# Antibody Fv variants against a MerR family regulator

The target is a MerR family transcriptional regulator from Pseudomonadota.

Target sequence: MLSIQDVIDYCDLERGEIEAIAEHEHIPVTVAAEMSEVLLCTPDGVCRLHTMIIENMQHALDAGHFEHVKDLAETYEHLQRTHPMPSQYQPGA

Starting Fv, numbered sequentially along its heavy (H:) and light (L:) chains: VH: EVTLKESGPALVKPTQTLTLTCTFSGFSLSTENSGVGWIRQPPGKALEWLANIDWDDDKYYNPSLKNRLTISKDTSKNQVVLTMTNMDPVDTATYYCARVQVRIILVWGQGTMVTVSS VL: DIQMTQSPSSLSASVGDRVTITCLASEDISLDLAWYQQKPGKAPKLLIYAGVALESGVPSRFSGSGSGTDYTLTISSLQPEDFATYYCQQNDDYPYTFGGGTKVEIK

Predicted complex (target, then binder):
């Protein structure tokens, strides 16, 4: 059986990004890693990845988890660099 | 619902000390990471951050105001007090207090206009 | 001090227009940026925090984007109630500086 780290090592996303999917969907990290592979296949899926992390920030702020907001912001900066929002969802596209 | 209200004099003479009180409801400064800040806005000009005070009594001040500012709180009364010494006509502004959570301003008071003139 | 350069200082637009406002920080602020709306005679209201996150109750036509030093507020389809002055603020390092504001007026 693959460890959680082994599953993460096969993904195109960083651990923080996979954990953000798991947090948003309330699913195990191994399932989130599988979900990420499907999401990365389409522009709509990439857009959804961006939305999940932003919604996690909103929830963390509302719950008073302020250090988690900063952690999510760092994760989101990385996602913007590696999998930018598709042009059809960007202002001015 | 969170509300904040500023109170204090509308008119202050140059060199006098301004004392402003923020009275708030809907949250408490005894809550972890809770804070109150003060911001001012001269007529027709941009916003300027003045000071924050946190639930654990940590205080932060705009360094450009060189020890003119003192901030304090009374958690049991839901009040925060800002004192600003040596007022000058350039300090004429609307003064706001605001609910702050770890450096994010969430809710603003309605503001109070303070005019500094002879 | 981190300087915030906001542009444009004013703009005129019609209802339904797409409006873009920018803020440039003098150094990397790592998404520690908020956007506020201020109507005449009123206190500012939080729109966007963490550079990209929409505050509860703010219409979805408002969005924030950017990273590092470059940040943008976009209103996708301007409504009559959106004519106001908009401010950015960095909350990365003391003092927490504001941009100079952008006044959005009726064309």
């Amino acid at each position: 059986m693959l460890s959680i780290q082994d599953v993460i090592d096969y993904c195109d996303l960083e651990r923080g990004e996979i954990e953000a999917i798991a947090e948003h969907e309330h699913i195990p990290v191994t399932v989130a890693a599988e979900m990420s592979e499907v999401l990365l296949c389409t522009p709509d899926g990439v857009c959804r990845l961006h939305t999940m992390i932003i919604e996690n920030m909103q929830h963390a702020l509302d719950a008073g988890h302020f250090e988690h907001v900063k952690d999510l912001a760092e994760t989101y900066e990385h996602l913007q660099r590696t999998h930018p929002m598709p042009s059809q969802y960007q202002p001015g596209a | 619902e969170v509300t904040l209200k500023e109170s204090g004099p509308a008119l202050v003479k140059p060199t006098q000390t301004l004392t402003l009180t923020c009275t708030f409801s809907g949250f408490s400064l005894s809550t972890e990471n809770s804070g109150v800040g003060w911001i001012r806005q001269p007529p027709g000009k941009a916003l300027e951050w003045l000071a924050n005070i946190d639930w654990d009594d940590d205080k932060y001040y705009n360094p450009s105001l060189k020890n003119r500012l003192t901030i304090s709180k009374d958690t049991s009364k839901n009040q925060v007090v800002l004192t600003m010494t040596n007022m000058d006509p350039v300090d004429t502004a609307t003064y706001y207090c605001a609910r702050v959570q770890v450096r994010i301003i969430l809710v603003w008071g309605q503001g109070t206009m303070v005019t500094v003139s002879s | 001090d981190i300087q915030m350069t906001q542009s444009p200082s004013s703009l005129s637009a019609s209802v339904g227009d797409r409006v873009t406002i920018t803020c440039l920080a003098s150094e990397d602020i790592s998404l520690d940026l908020a956007w506020y709306q201020q109507k005449p005679g009123k206190a500012p209201k939080l729109l966007i925090y963490a550079g990209v996150a929409l505050e509860s109750g703010v219409p979805s036509r408002f969005s924030g984007s950017g990273s590092g030093t470059d940040y943008t507020l976009t209103i996708s389809s301007l409504q009559p109630e959106d004519f106001a002055t908009y401010y950015c603020q960095q909350n990365d390092d003391y003092p927490y500086t504001f941009g100079g504001g952008t006044k959005v007026e009726i064309k």

All structures and outcomes here are computed predictions, and none has been checked by experiment.

## 1. L:L54D

Q: L:L54, in CDR-L2, hydrogen-bonds through its backbone to target Q58. What does L:L54D do?

A: It comes out behind in the prediction, so the starting design remains the incumbent, the best so far. The variant cannot be placed reliably on the target. Aspartate retains the backbone groups, which suggests that the cost lies in exchanging a hydrophobic side chain for a charged one.

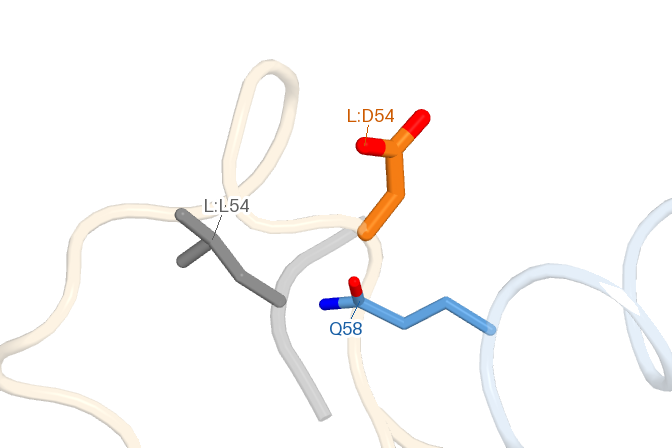
L:L54D near target Q58, with the old side chain in gray, the new one in orange and target residues in blue. In every panel, a dashed line is a polar contact in that particular model; the text counts only contacts that most of the models share.

## 2. L:A53H

Q: L:A53, in CDR-L2, rests against target M57. How does L:A53H fare?

A: The predicted loss is large, and alanine stays. No dependable binding arrangement emerges. A bulky, polar ring probably does not fit where a methyl group meets the target helix.

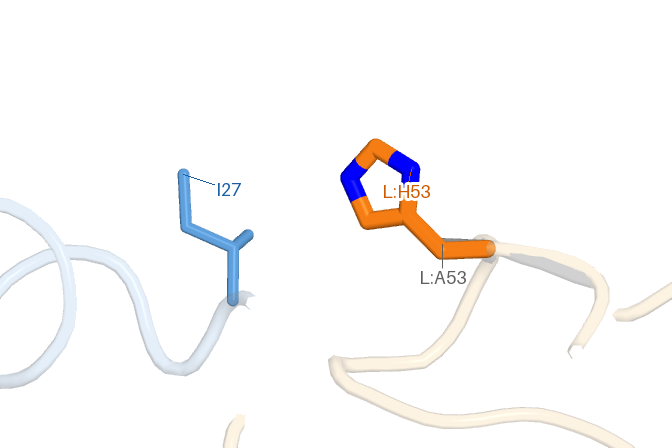
L:A53H with target I27, the old binder laid onto the new pose.

## 3. L:A53V

Q: L:A53V replaces the same alanine, beside target M57, with a small branched hydrophobe. What follows?

A: The predicted effect is negative, though less so than with histidine, and the incumbent stands. The placement is again uncertain. Since valine is nonpolar, size looks like the shared problem.

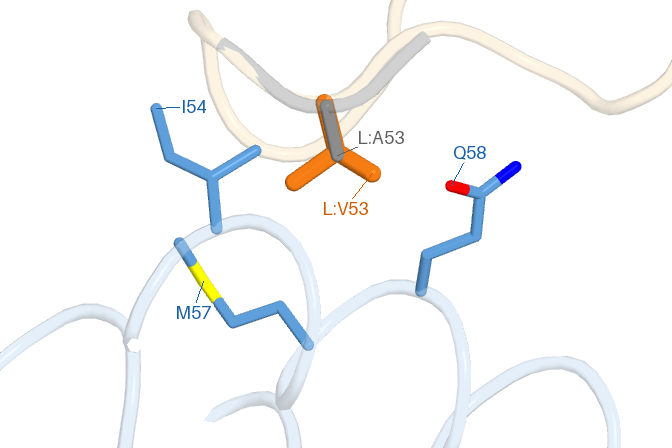
L:A53V with target I54, M57 and Q58.

## 4. H:I104L

Q: H:I104, in CDR-H3, has no consistent contact with the target. What comes of H:I104L?

A: This variant comes out far ahead in the prediction and becomes the incumbent. The leucine just grazes target L61, while H:V102 loses its contact with target F66. Moving the branch away from the backbone may help the loop settle beside this hydrophobic patch, but the contacts alone do not explain so large a gain.

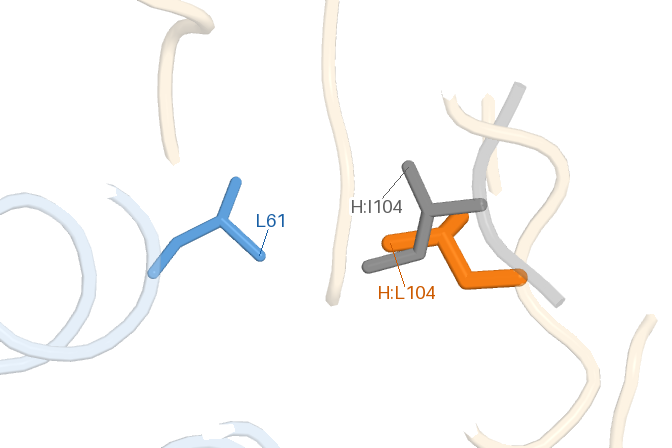
H:I104L with target L61.

## 5. L:D32Y and L:E55D

Q: L:D32, in CDR-L1, forms a salt bridge with target K70, and L:E55, in CDR-L2, brushes target L61. What happens with L:D32Y and L:E55D together?

A: The pair brings a large predicted loss and is dropped. The model finds no trustworthy pose. Tyrosine cannot supply the charge that pairs with lysine, a plausible cause, although the two mutations cannot be judged separately.

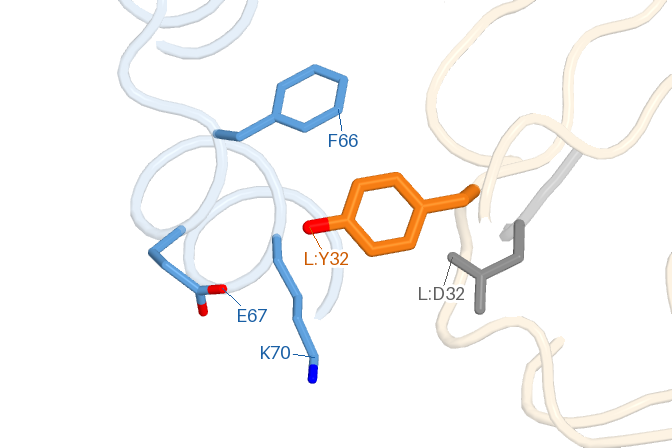
L:D32Y with target F66, E67 and K70.

## 6. L:L31F

Q: L:L31, in CDR-L1, lies against target Y76 and E77. How does L:L31F compare with the incumbent?

A: It gives a predicted gain and is carried forward with H:I104L. The pose shifts, and the ring lies along target A73, E74 and E77. H:V102 regains target F66, H:L104 settles against target L61, and H:Q101 hydrogen-bonds to that leucine's backbone. L:D28 no longer sits near the like charge of target E77, while contacts of H:L106 with target F66 and L:R18 with target P91 disappear. The flat ring may cover the helix better and seat both chains more favorably.

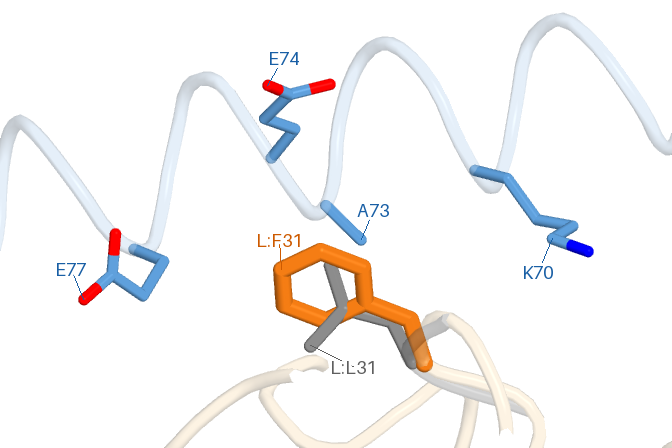
L:L31F with target K70, A73, E74 and E77, the old binder laid onto the new pose.

## 7. L:S30D

Q: L:S30, in CDR-L1, makes only glancing contact with target K70. What is the effect of L:S30D?

A: The prediction is essentially unchanged, so serine stays. The aspartate lies against target K70 and forms a salt bridge with it. That lysine already has a partner in L:D32, so another may barely repay the cost of shedding water.

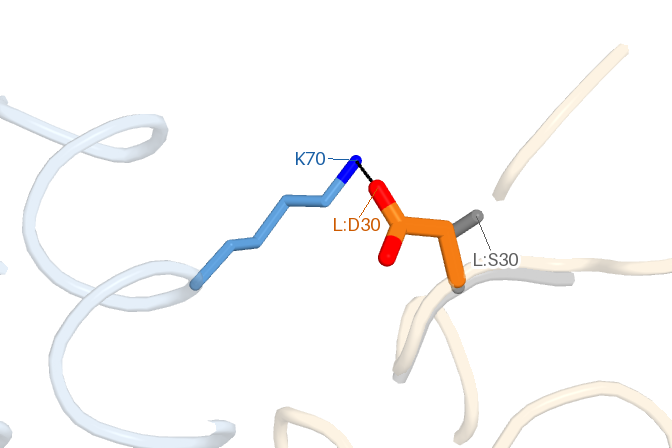
L:S30D with target K70.

## 8. H:N33G

Q: H:N33, in CDR-H1, skims G64 in a target loop. How does H:N33G fare?

A: It comes out about level in the prediction and is not kept. Glycine makes no lasting contact, H:R103 approaches the like charge of target K70, and L:L54 loses touch with target I54. The asparagine seems to contribute little in this incumbent.

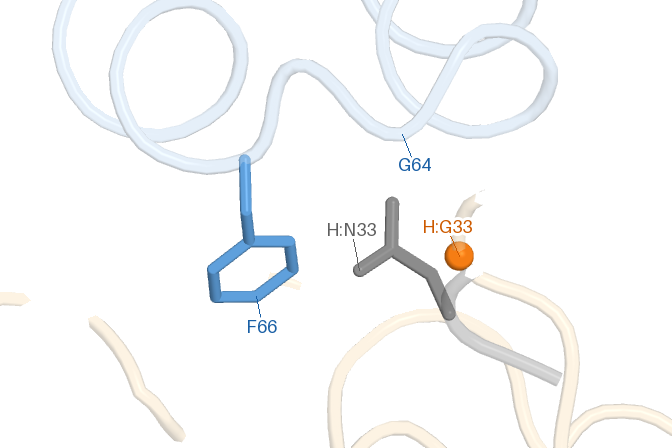
H:N33G with target G64 and F66.

## 9. H:Q101V

Q: H:Q101, in CDR-H3, leans on target F66 and hydrogen-bonds to the backbone of target L61. What does H:Q101V do?

A: The predicted effect is neutral, and the incumbent holds. Valine gives up the hydrogen bond but still meets target F66. Either the bond is worth little or nonpolar contact with the ring makes up for it.

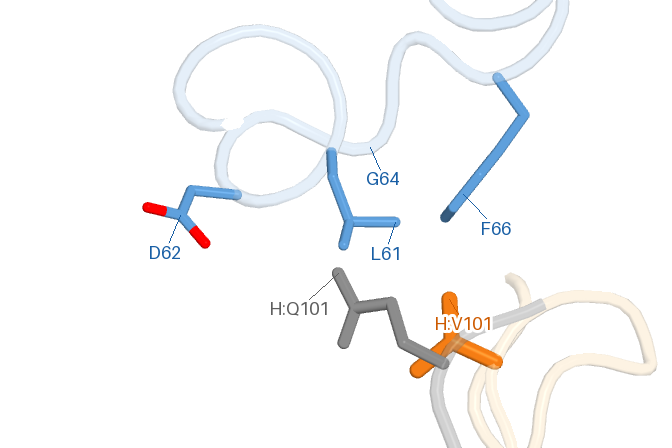
H:Q101V with target L61, D62, G64 and F66.

## 10. L:S30Y

Q: L:S30Y puts an aromatic ring in place of the serine that grazes target K70. What is the result?

A: The variant falls far behind in the prediction and is discarded. Its position on the target is poorly defined. Aspartate is tolerated here, so the likely trouble is the bulk of tyrosine, next to L:F31.

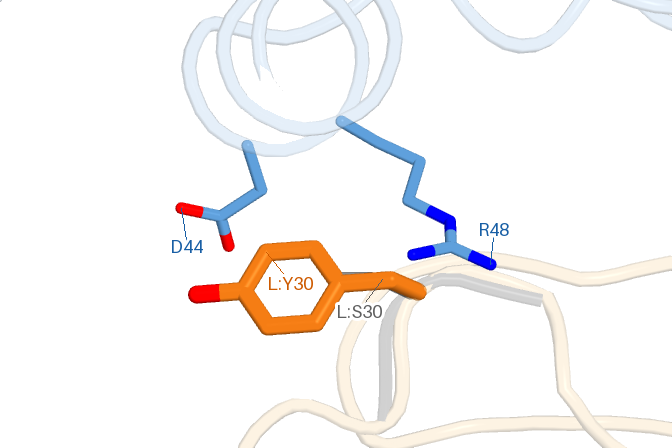
L:S30Y with target D44 and R48, the old binder laid onto the new pose.

## 11. H:V102A and L:Y96L

Q: H:V102, in CDR-H3, touches target F66, whereas L:Y96, in CDR-L3, has no regular target contact. What do H:V102A and L:Y96L do together?

A: The predicted effect is positive, and both join the incumbent. Alanine still reaches target F66, the new leucine makes no consistent target contact, and H:Q101 loses its hydrogen bond to target L61. Smaller side chains might let the loops fit together more easily, but the contacts do not explain the gain, and neither mutation can be credited alone.

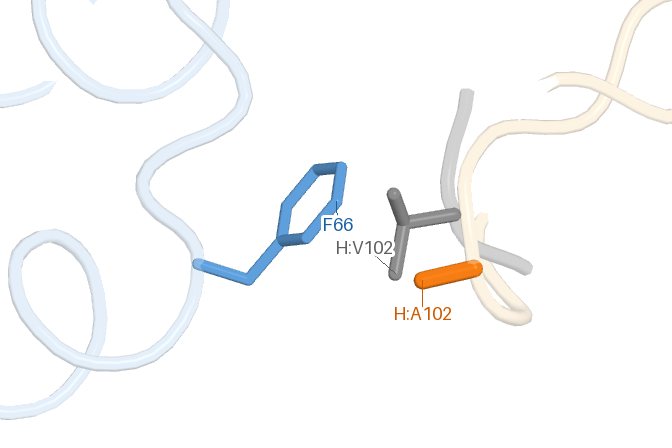
H:V102A with target F66.

## 12. H:L104G and L:D32G

Q: H:L104 sits against target L61, and L:D32 both lies against target K70 and pairs with its charge. How does a variant with H:L104G and L:D32G fare?

A: It suffers a large predicted loss, and neither mutation is kept. No clear pose is found. The glycines remove a hydrophobic contact and a salt bridge, and may loosen both loops. Any of these could contribute.

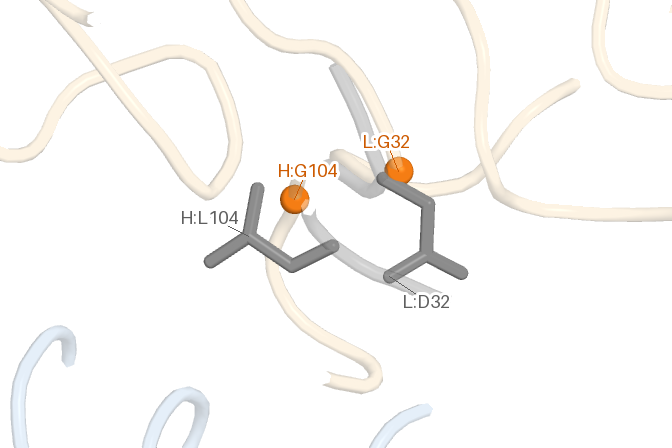
L:D32G and H:L104G, the old binder laid onto the new pose, with no target residues drawn.

## 13. L:S30K and L:D32S

Q: L:S30 now hydrogen-bonds through its backbone to target K70, the salt-bridge partner of L:D32. What follows from L:S30K with L:D32S?

A: The pair comes out behind in the prediction, leaving the incumbent in place. L:K30 only brushes target K70, and L:S32 only brushes target F66 and K70. H:N33 loses target F66, while L:Y49 and L:V52 lose contacts with target M57. Removing an acid and adding a base probably suits the target lysine poorly, though each mutation's share is unknown.

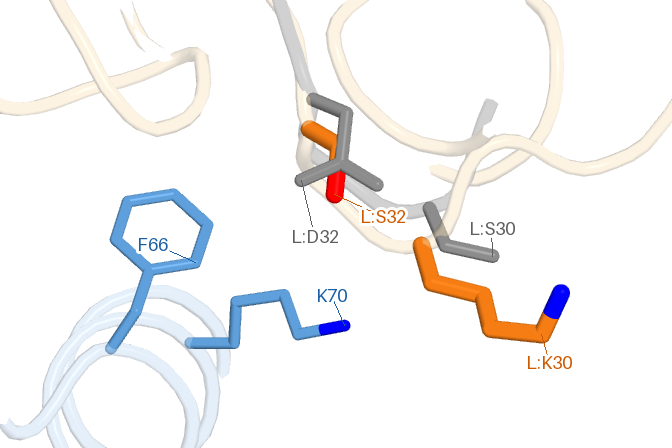
L:D32S and L:S30K with target F66 and K70.

## 14. L:A53L

Q: L:A53 still rests on target M57. What does L:A53L do?

A: The predicted effect is strongly negative, so alanine remains. Leucine reaches target I54, M57 and Q58, but L:S30 loses its backbone bond to target K70 and L:Y49 loses target V69. Together with the histidine and valine results, this suggests that extra bulk here wedges other parts of the interface apart.

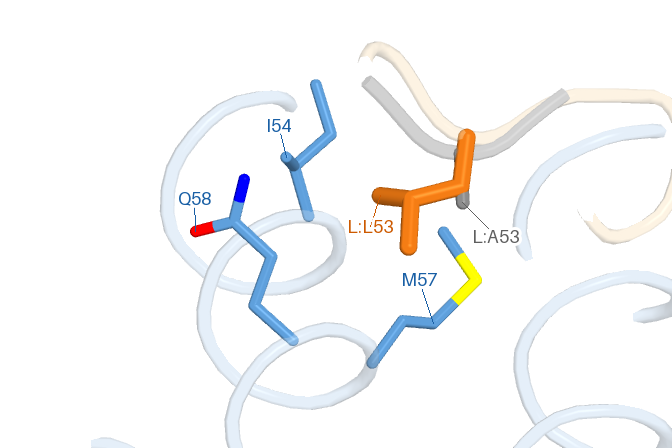
L:A53L with target I54, M57 and Q58.

## 15. H:N33I

Q: In the present incumbent, H:N33 lies against target F66. How does H:N33I compare?

A: The result is a predicted loss, and asparagine stays. Isoleucine holds no consistent target contact. Glycine also lacks one yet is tolerated in an earlier incumbent, so the branched side chain may fit badly, or the contact with target F66 may matter more now.

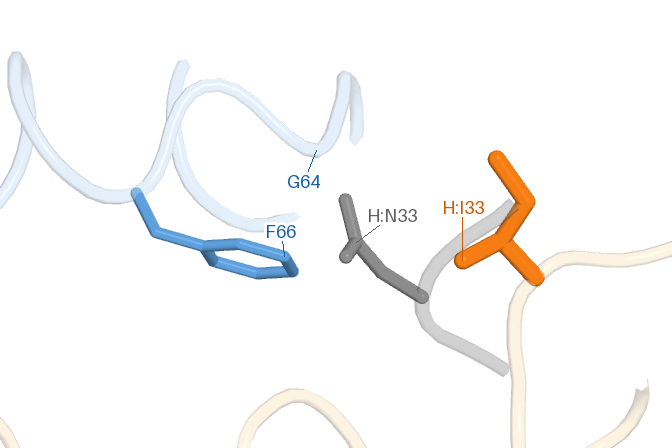
H:N33I with target G64 and F66.

## 16. H:L104I and L:V52Y

Q: H:L104 contacts target L61, and L:V52, in CDR-L2, nestles among target M57, A73 and Y76. What comes of H:L104I with L:V52Y?

A: This variant lands far behind in the prediction and is set aside. Its placement is unreliable. H:L104I reverses the favorable mutation of variant 4, and tyrosine may overfill the space that valine occupies. Either or both could be responsible.

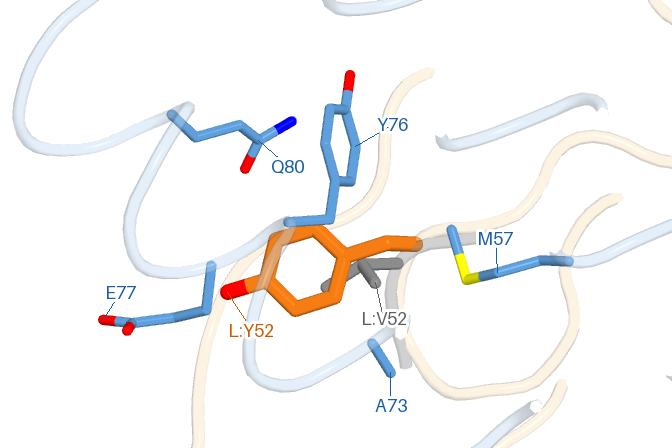
L:V52Y with target M57, A73, Y76, E77 and Q80.

## 17. H:Q101V

Q: H:Q101 now touches target F66 without its earlier hydrogen bond. What does H:Q101V do in this setting?

A: The prediction is again about even, and glutamine is retained. Valine keeps the contact with target F66, while L:Y49 loses its hydrogen bond to the backbone of target M57. Either side chain appears adequate beside the ring.

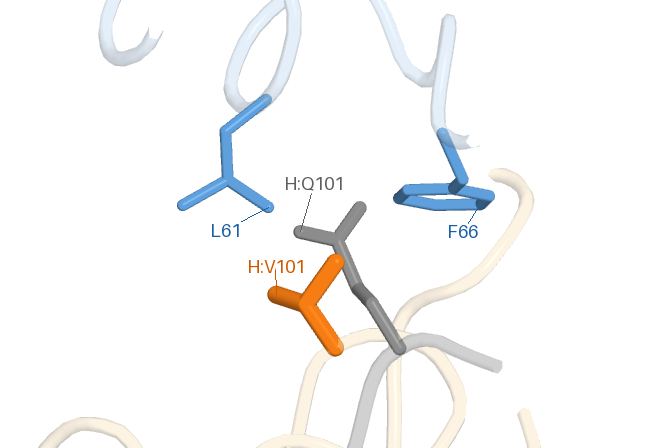
H:Q101V with target L61 and F66.

## 18. L:E55S

Q: L:E55, in CDR-L2, now lightly touches target Q58. What is the effect of L:E55S?

A: There is no appreciable predicted change, and the incumbent stays. Serine makes a similarly faint contact with target Q58, suggesting that neither the length nor the charge of glutamate matters much here.

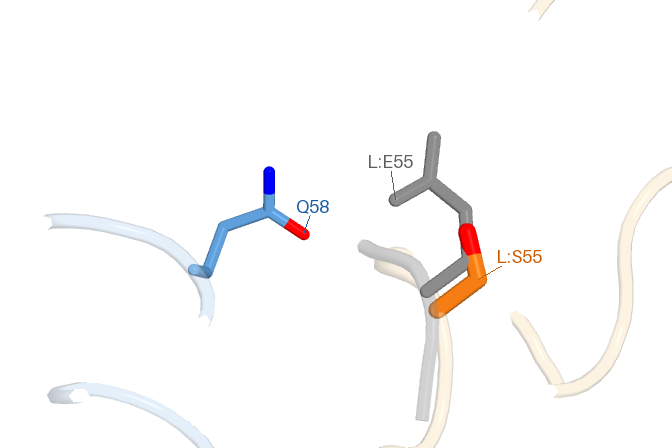
L:E55S with target Q58.

## The resulting design

The overall best is variant 11, which carries H:V102A, H:I104L, L:L31F and L:Y96L and comes out far ahead of the start in the prediction.

Its sequence: VH: EVTLKESGPALVKPTQTLTLTCTFSGFSLSTENSGVGWIRQPPGKALEWLANIDWDDDKYYNPSLKNRLTISKDTSKNQVVLTMTNMDPVDTATYYCARVQARLILVWGQGTMVTVSS VL: DIQMTQSPSSLSASVGDRVTITCLASEDISFDLAWYQQKPGKAPKLLIYAGVALESGVPSRFSGSGSGTDYTLTISSLQPEDFATYYCQQNDDYPLTFGGGTKVEIK

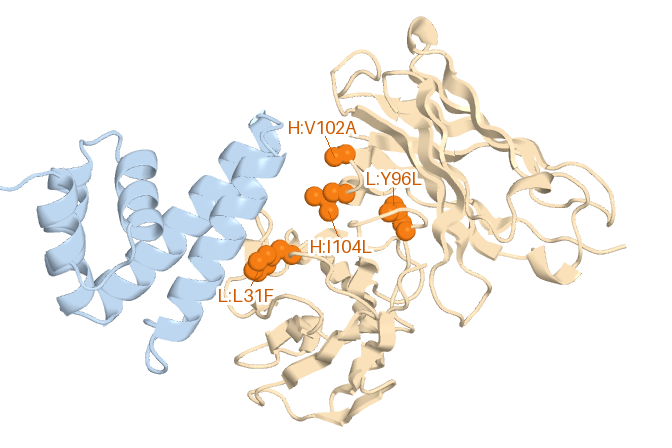
The whole final complex, with the target in pale blue, the binder in pale orange and side chains that differ from the start as orange spheres.

## What this target wants from a binder

At the hydrophobic patch formed by target L61 and F66, the predictions favor leucine over isoleucine at H:104. H:N33, H:Q101 and H:A102 meet the target's ring. Valine serves about equally well at H:101, and the benefit of H:A102 is seen only together with L:L96.

Along the target helix bearing K70, they favor phenylalanine at L:31, against target A73, E74 and E77, and aspartate at L:32 for the salt bridge. Every variant lacking that aspartate falls behind, although each also carries a second mutation.

Around target M57, they favor compact side chains: alanine at L:53 and probably valine at L:52. Leucine is preferred to aspartate at L:54, beside target I54. The framework also takes part in the modelled interface, with L:Y49 meeting target M57, Q58, L61 and V69, and the backbone of L:G64 bonding to target Q80, though neither position is varied.

The predictions argue against enlarging L:A53, placing tyrosine at L:30 or placing isoleucine at H:33. Added contacts are no guarantee of better predicted binding: a second salt bridge to target K70 brings no clear gain, and a larger side chain can touch more of the target while fitting it less well.